Nanobody variants against a Lactiplantibacillus YoeB family toxin

An arginine stands out at this site, a long, positively charged side chain on a mostly helical surface that also carries acidic and hydrophobic residues. It belongs to the target, a YoeB family toxin from a type II toxin-antitoxin system of Lactiplantibacillus. Every structure and every effect on binding described here is computed, not measured.

Target sequence: MIFESLDEIEKLPVKYQVIPYKKVVTKDLPKLDRLNLRSDFDEIVEILRRKPQAHLRHNEKLSGYTSQGQRSMRINQKHRVVFSIGKTEVFIWSAWGHYTKR

Starting nanobody: QVQLVESGGGLVQAGGSLRLSCAASGSGFRFLNMGWYRQAPGKQRELVAAITSGGRIKYADSVKGRFTLSRDNAKNTVYLQMNSLKPEDTAVYYCNVKFFGDYWGQGTQVTVSS

Structure prediction before any mutation:
Amino acid sequence: MIFESLDEIEKLPVKYQVIPYKKVVTKDLPKLDRLNLRSDFDEIVEILRRKPQAHLRHNEKLSGYTSQGQRSMRINQKHRVVFSIGKTEVFIWSAWGHYTKR
Amino acid sequence: QVQLVESGGGLVQAGGSLRLSCAASGSGFRFLNMGWYRQAPGKQRELVAAITSGGRIKYADSVKGRFTLSRDNAKNTVYLQMNSLKPEDTAVYYCNVKFFGDYWGQGTQVTVSS
Repeated sequence: MIFESLDEIEKLPVKYQVIPYKKVVTKDLPKLDRLNLRSDFDEIVEILRRKPQAHLRHNEKLSGYTSQGQRSMRINQKHRVVFSIGKTEVFIWSAWGHYTKR
Repeated sequence: QVQLVESGGGLVQAGGSLRLSCAASGSGFRFLNMGWYRQAPGKQRELVAAITSGGRIKYADSVKGRFTLSRDNAKNTVYLQMNSLKPEDTAVYYCNVKFFGDYWGQGTQVTVSS
């Protein structure tokens, strides 16, 4: 088993354009900033730009028909980044709250 | 949009010092992942020093112990104190900010004469 680290991920080339949903920028980011969680979010973005399948931050597939193809990474115990992986893009749908299975 | 204003470059004799600054502005957000890269003629742009979003500072091996990166979070500004400068430090120095992508300054020339 090969364990991944942030240091190793940061050496990889940027391969994906990360595209946030509007509310992520306008609503979620300011709330994360107020809680001093912005550094955790920014770290996730740098992972997503390079290797969105990396086994970091409890990266896991979400289940349920409305979440098909989506994944999450943990900001902390309460908050997750919800994202999906396109051909050359990673779309961020949410960065506040935690996703529940459906 | 992120706008970057660089300053502090110039001509200096070997062994001398310079202090570069880069102020980032845009949309009222704090920018956590900021740093400096440099490019000499005929060479690829290389990392000099950067602060990651987790607060860790990374330096190129060639500048460790001579250059010090610091930041003023209230002003979204990073500083690069460059001491014991060598002719091989001659390059255009570019400020970089990461915010969903990369933003680059226009560059400031640092020339170290022997």

Residues are numbered sequentially along each chain, not by an antibody scheme. The arginine is the target's Arg38. In the starting model, the binder's CDR3 sets Phe99 and Phe100 against a hydrophobic patch around the target's Leu29, while CDR1 lies along Val25, Pro30, Asp33 and Arg38. Each variant is made from the working design, the best so far, and compared with it.

Variant 1. L32M replaces a CDR1 leucine resting against the target's Arg38 and Ser39, and D102L removes a CDR3 salt bridge to its Arg49. The pair is worth a look, because it improves predicted binding, and it becomes the working design. Met32 only grazes Arg38, and Leu102 makes a backbone hydrogen bond to the target's Glu46. The pose shifts: binder Phe31 settles onto the target's Val25, Thr26 and Pro30, while binder Phe29, Arg30 and Arg56 lose contacts. The new seating may outweigh the lost salt bridge, though neither replacement can be credited alone.

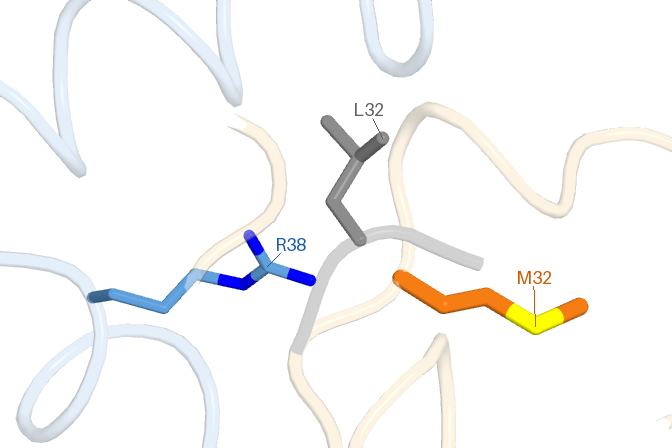
L32M beside target Arg38, with the old binder laid onto the new pose; in close-ups the old side chain is gray, the new one orange and target residues blue. In every panel, a dashed line is a polar contact in that particular model; the text goes by what most predictions agree on, which may be fewer bonds.

Variant 2. F31M replaces the CDR1 ring lying on the target's Val25, Thr26 and Pro30, whose backbone also bonds to Arg38. L102I changes the residue bonded to the target's Glu46. As a result, much predicted affinity is lost. Met31 merely brushes the target's Asp33 and Arg38, and Ile102 leans on its Arg49. The pose moves, exchanging hydrogen bonds around Asp33, Asn36 and Arg38 for others at Asp42 and Arg49. Losing the ring plausibly unseats CDR1, but the isoleucine may contribute.

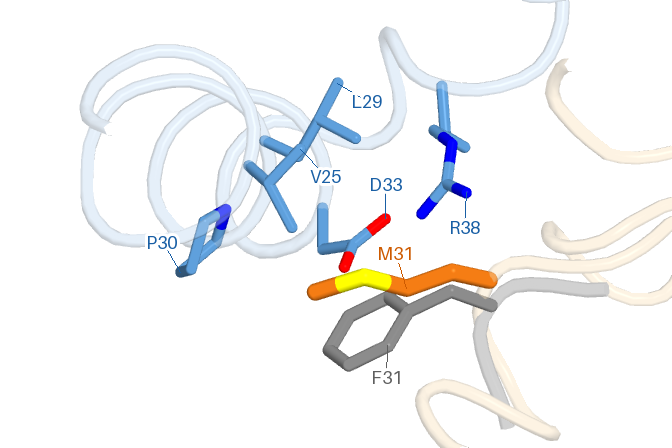
F31M with target Val25, Leu29, Pro30, Asp33 and Arg38, the old binder laid onto the new pose.

Variant 3. Let's talk about F99L and L102F, both in CDR3, where Phe99 covers the target's Val25 and Leu29 and Leu102 bonds to its Glu46. Together they badly hurt predicted binding. The variant cannot be placed reliably, so there are no new contacts to read. A smaller side chain at 99 may cover too little, or a ring at 102 may not fit.

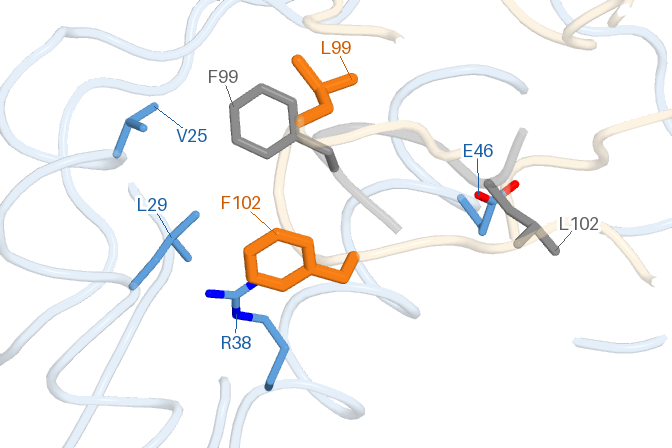
F99L and L102F with target Val25, Leu29, Arg38 and Glu46.

Variant 4. N33H replaces a CDR1 asparagine hydrogen-bonded to the target's Asp33, and L102S replaces the leucine whose backbone meets Glu46. This binder is predicted to hold the target more tightly, and both replacements carry forward. His33 keeps the bond to Asp33, adds one to Arg38 and lies against that arginine, while Ser102 keeps the backbone bond. An imidazole offers both hydrogen bonding and a flat face, which may suit this acidic and basic pair, although the serine's share is unknown.

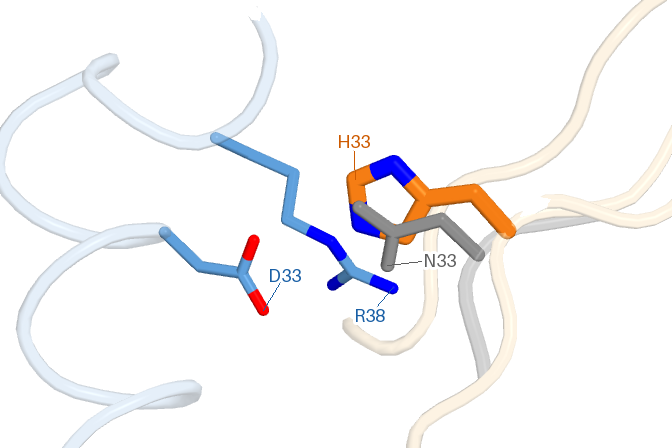
N33H with target Asp33 and Arg38.

Variant 5. M32Y puts an aromatic ring in place of the CDR1 methionine that grazes the target's Arg38. In the prediction, it seems to hurt binding a great deal, and it is set aside. Tyr32 finds no lasting contact with the target, while binder Ser102 gains a backbone hydrogen bond to Arg49. These contacts do not explain the drop.

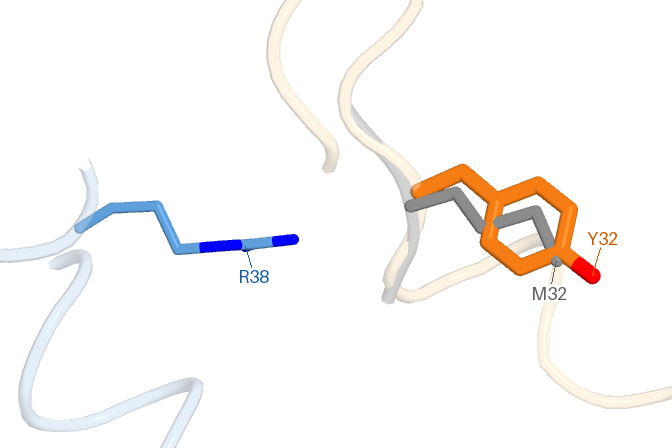
M32Y beside target Arg38.

Variant 6. G28H adds a side chain at a CDR1 glycine that has no stable contact with the target. It merits a look, because it improves modelled binding, and it joins the working design. His28 rests against the target's Val25. As the only replacement it earns the credit, probably by covering more of the hydrophobic patch.

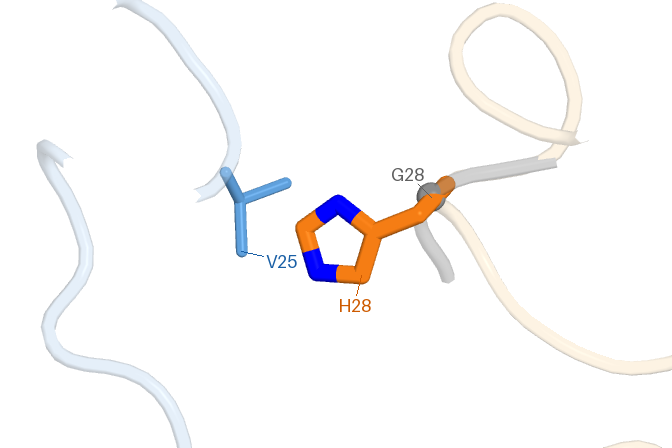
G28H beside target Val25.

Variant 7. G101D replaces a CDR3 glycine that skims the target's Val45, Glu46 and Arg49. As a result, predicted affinity falls steeply. Asp101 makes no persistent contact, and the pose shifts. Binder His28 and Phe31 leave the target's Val25, and new contacts from Phe29, Arg30 and Met32 evidently do not compensate. The loop may need glycine's small size or flexibility, and a negative charge near the target's Glu46 could also be unwelcome.

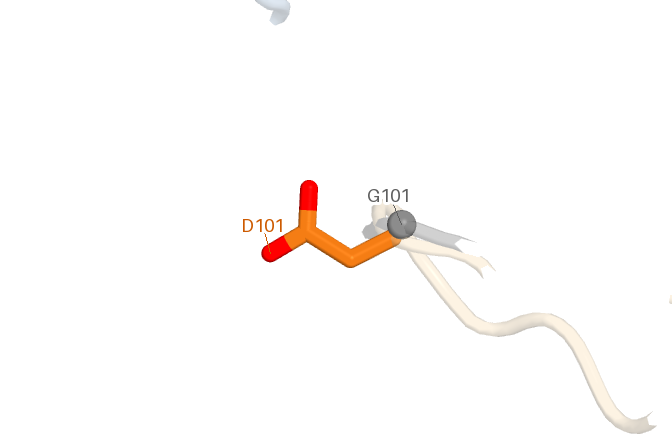
G101D with the old binder laid onto the new pose and no target residue close enough to be drawn.

Variant 8. Next comes F100T, in CDR3. Phe100 sits in a hydrophobic pocket formed by the target's Val18, Pro20, Val24, Val25, Leu29, Phe41 and Ile92. The replacement is predicted to hurt binding severely. No dependable arrangement of the complex emerges. Threonine is short and partly polar, so it would presumably leave much of the pocket empty.

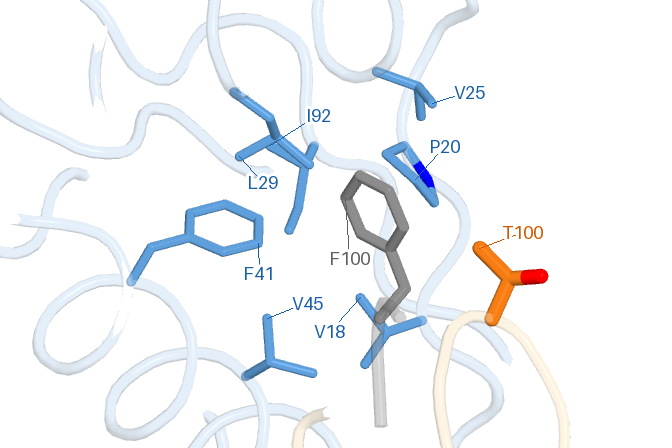
F100T with target Val18, Pro20, Val25, Leu29, Phe41, Val45 and Ile92.

Variant 9. H28D replaces the histidine on the target's Val25, and H33N replaces the one bonded to its Asp33 and Arg38. This binder is predicted to grip more loosely than the working design. Asp28 hardly reaches Val25, and Asn33 still lies against Arg38 but makes neither hydrogen bond. A carboxylate is a poor partner for valine, so both positions may add to the loss.

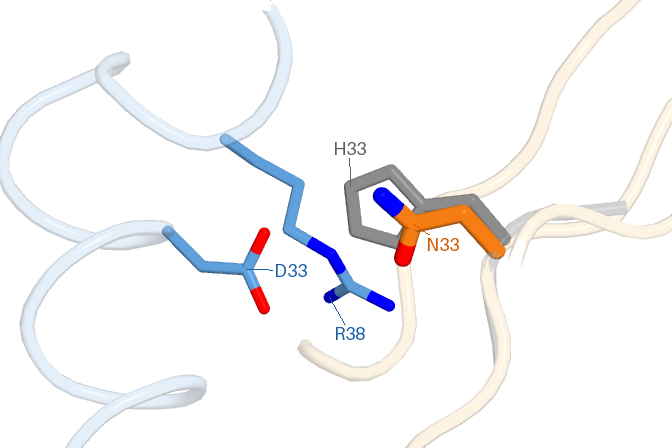
H33N with target Asp33 and Arg38.

Variant 10. F100Y adds a hydroxyl to the binder ring enclosed by the target's Val18, Leu29, Phe41 and their neighbors. By computation, it seems to damage binding heavily. The complex has no trustworthy pose. The pocket probably lacks the room or a polar partner for the hydroxyl, so being aromatic is not enough.

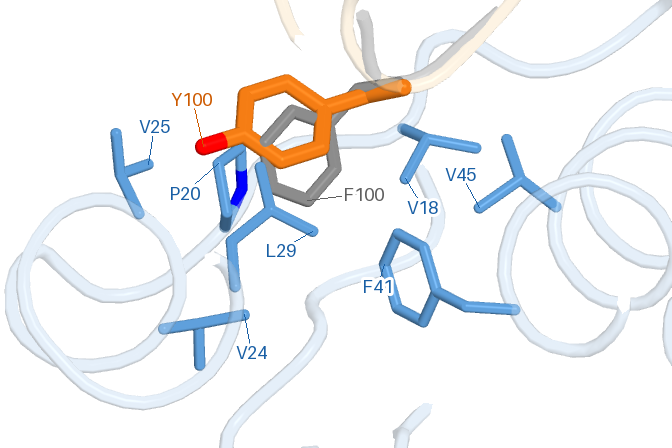
F100Y laid onto the earlier design's pose, with target Val18, Pro20, Val24, Val25, Leu29, Phe41 and Val45.

Variant 11. F31S removes the ring over the target's Val25, Thr26 and Pro30, and H33N removes the imidazole at its Asp33 and Arg38. The combination is worth a look, because it greatly impairs predicted binding. Ser31 retains only the backbone bond to Arg38, and Asn33 touches that arginine without hydrogen bonding. The drop is larger than in variant 9, which shares H33N, hinting that the ring's packing matters.

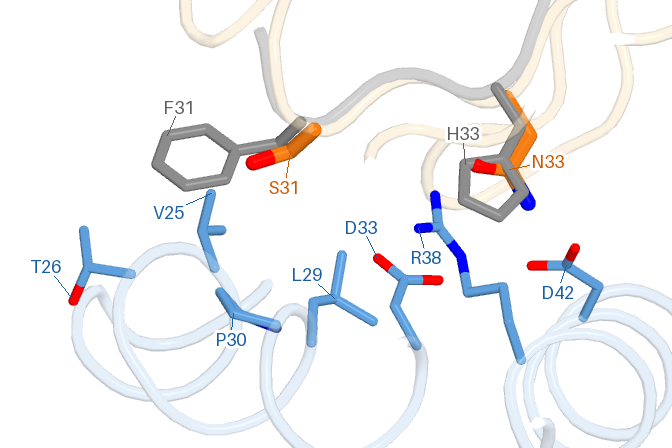
F31S and H33N with target Val25, Thr26, Leu29, Pro30, Asp33, Arg38 and Asp42.

Variant 12. H33Y enlarges the residue bonded to the target's Asp33 and Arg38, and F99L shrinks the one covering its Val25 and Leu29. With these replacements, a large share of the expected affinity is lost. The binder's placement is too uncertain to interpret. F99L also appears in variant 3, which casts suspicion on it, but it is never tested alone.

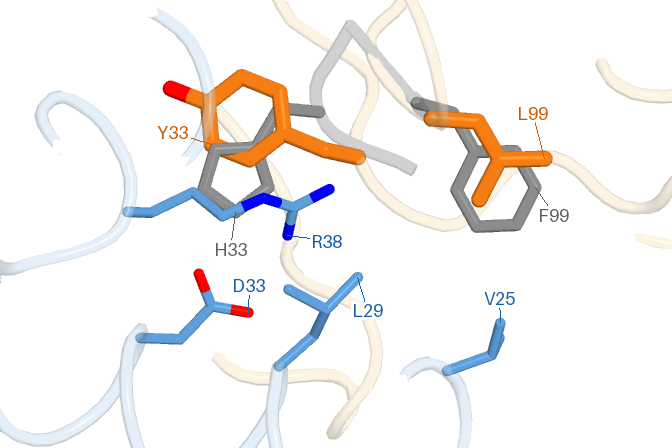
F99L and H33Y with target Val25, Leu29, Asp33 and Arg38.

Variant 13. Consider K98T and S102E, in CDR3. Lys98 lies against the target's Asp42 and bonds through its backbone to Arg38, while Ser102 bonds to Glu46. The pair sharply weakens predicted binding. No convincing complex forms in the model. Removing a positive charge and adding a negative one may be costly opposite the acidic Asp42 and Glu46.

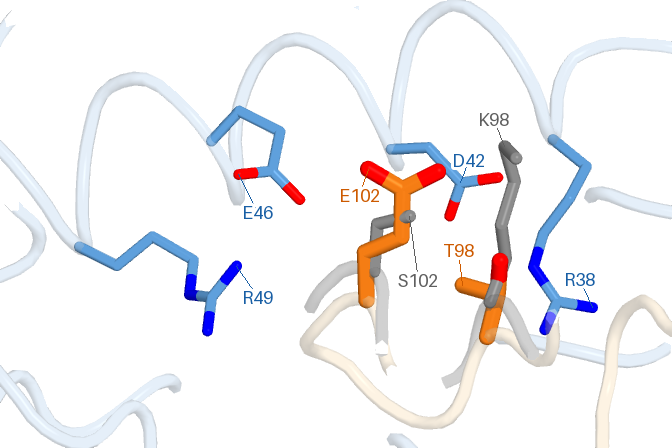
K98T and S102E laid onto the earlier design's pose, with target Arg38, Asp42, Glu46 and Arg49.

Variant 14. H28D and H33S replace the CDR1 histidines at the target's Val25 and at its Asp33 and Arg38. This binder is predicted to hold on far more loosely. Asp28 has no regular partner, and Ser33 only skims the target's Arg38 and Asp42. Binder Phe99 also leaves Leu29, while Arg56 comes to rest on the target's Asn36. Serine fares worse than the asparagine of variant 9, perhaps because it is too short to lie along the arginine in this variant.

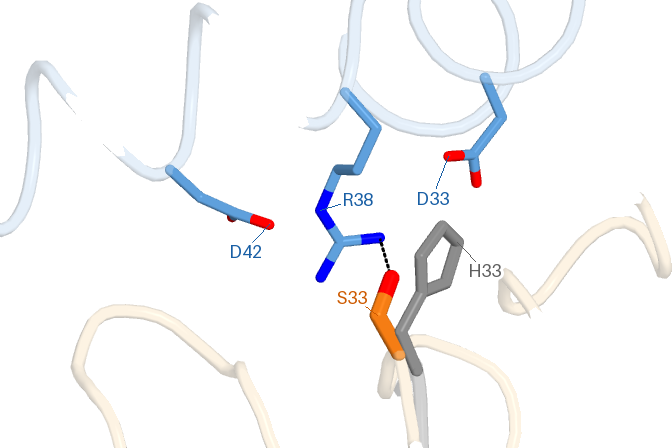
H33S with target Asp33, Arg38 and Asp42.

Variant 15. M32Y again replaces the methionine grazing the target's Arg38, now with I57T at a CDR2 isoleucine that has no sustained target contact. The pair seems to help predicted binding, and both enter the working design. Tyr32 only brushes Arg38 and Thr57 stays clear, so the contacts leave the gain unexplained. The contrast with variant 5 could reflect Thr57, the His28 acquired since, or uncertainty in the prediction.

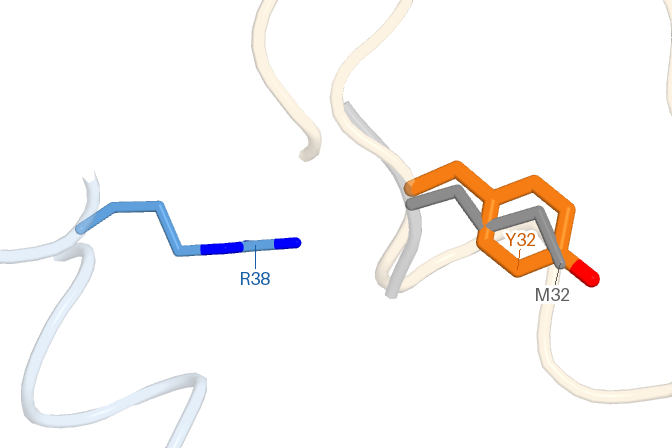
M32Y beside target Arg38.

Variant 16. F100Y alters the ring in the target's hydrophobic pocket, and G101I adds bulk at the glycine skimming its Val45, Glu46 and Arg49. The variant deserves a look, because it strongly impairs computed binding. Its position on the target is unresolved. F100Y alone does the same in variant 10, so little can be learned about the isoleucine.

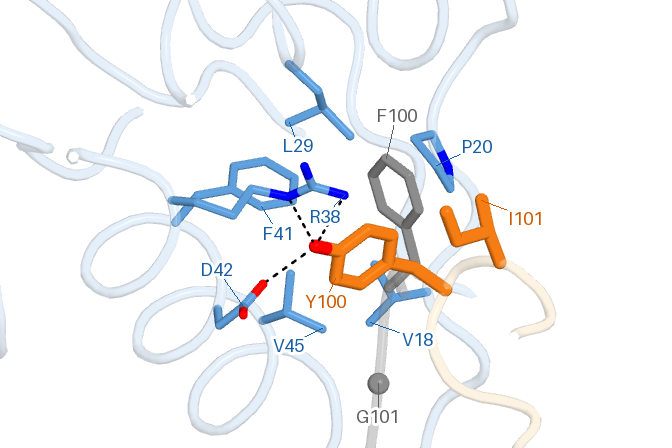
F100Y and G101I with target Val18, Pro20, Leu29, Arg38, Phe41, Asp42 and Val45.

Variant 17. F100H puts a smaller, polar ring at the pocket position, and S102N replaces the serine bonded to the target's Glu46. As a result, modelled affinity drops a long way. Again the complex cannot be placed with confidence. Burying polar nitrogens among hydrophobic side chains is a likely cost, in line with the other replacements at 100, though Asn102 may play a part.

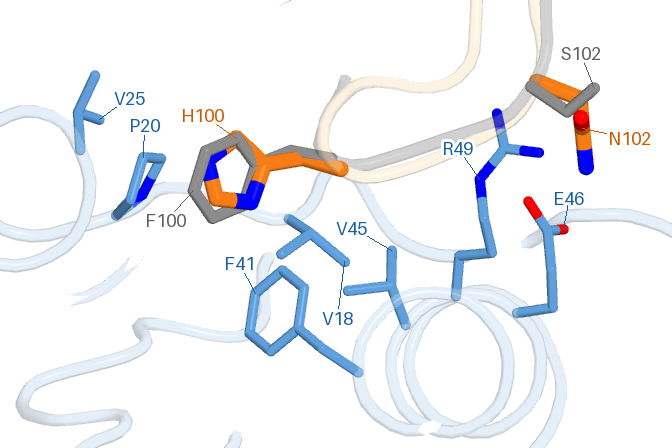
F100H and S102N laid onto the earlier design's pose, with target Val18, Pro20, Val25, Phe41, Val45, Glu46 and Arg49.

Variant 18. Let's turn to H33E and S102I, which replace the histidine at the target's Asp33 and Arg38 and the serine at its Glu46. They do great harm to predicted binding. No reliable pose is found. Glutamate might pair with Arg38, but it would also approach the target's Asp33 and Asp42, so repulsion is plausible. The isoleucine's effect cannot be separated.

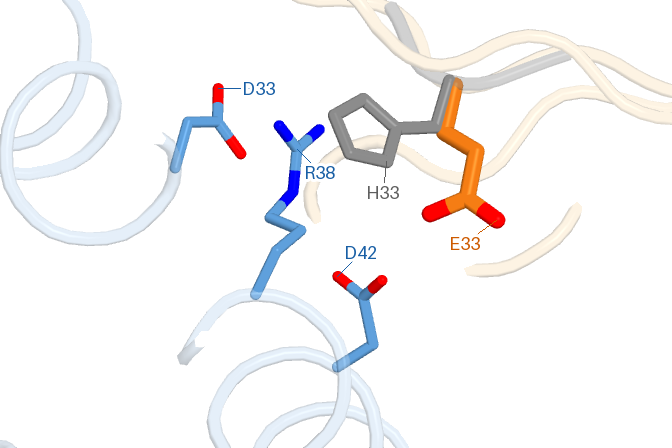
H33E laid onto the earlier design's pose, with target Asp33, Arg38 and Asp42.

Variant 19. F31L replaces the ring spanning the target's Val25, Thr26 and Pro30, and H33S replaces the histidine bonded to its Asp33 and Arg38. This binder is expected to attach much more loosely. Leu31 keeps Pro30 and the backbone bond to Arg38, while Ser33 touches Arg38 without hydrogen bonding. Binder His28, Phe100 and Ser102 lose contact with the target's Val25, Ile92 and Glu46, respectively. Smaller CDR1 side chains apparently loosen the wider interface.

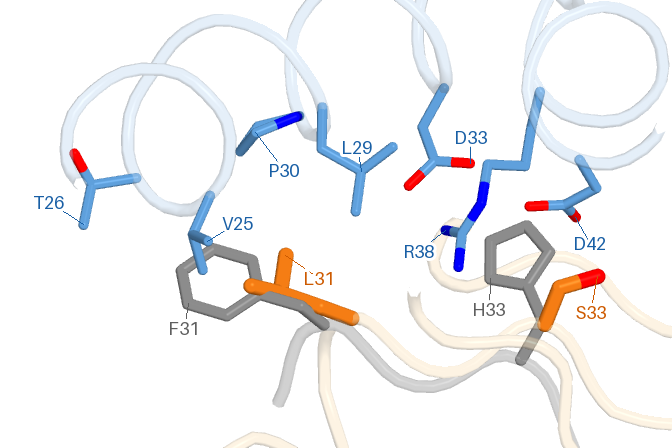
F31L and H33S with target Val25, Thr26, Leu29, Pro30, Asp33, Arg38 and Asp42.

The best design overall is variant 15, which differs from the start by G28H, L32Y, N33H, I57T and D102S. It is predicted to bind far better than the start, and its interface is modelled with confidence.

Final nanobody: QVQLVESGGGLVQAGGSLRLSCAASGSHFRFYHMGWYRQAPGKQRELVAAITSGGRTKYADSVKGRFTLSRDNAKNTVYLQMNSLKPEDTAVYYCNVKFFGSYWGQGTQVTVSS

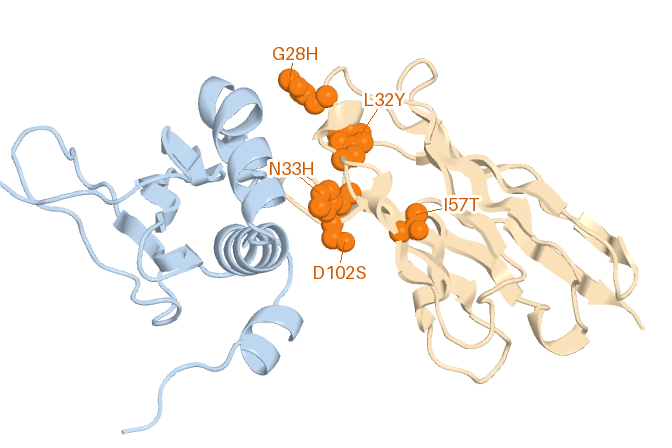
The whole final complex, with the target pale blue, the binder pale orange and side chains that differ from the start as orange spheres.

For this target, the predictions favor aromatic cover of the hydrophobic patch. Binder Phe100 fills the pocket around the target's Val18, Leu29 and Phe41, and neither threonine nor tyrosine substitutes for it. Phe99 and Phe31 extend the cover over Val25, Leu29 and Pro30, although they are only replaced alongside other residues. Histidine at binder position 28 adds to the packing on Val25.

On the polar side, the predictions favor histidine at binder position 33, bonded to both Asp33 and Arg38 of the target. Binder Ser53 and Arg56 add hydrogen bonds to the target's Asp33 and Asn36, Lys98 meets Asp42, and Tyr103 rests on Arg49. Glycine suits position 101, and serine serves at 102, where the bond to Glu46 comes from the backbone. Tyr32 and Thr57 are supported only as a pair. The changes to avoid, by these predictions, are polar groups in the pocket, smaller side chains in place of the interface rings, and new acidic residues along this face.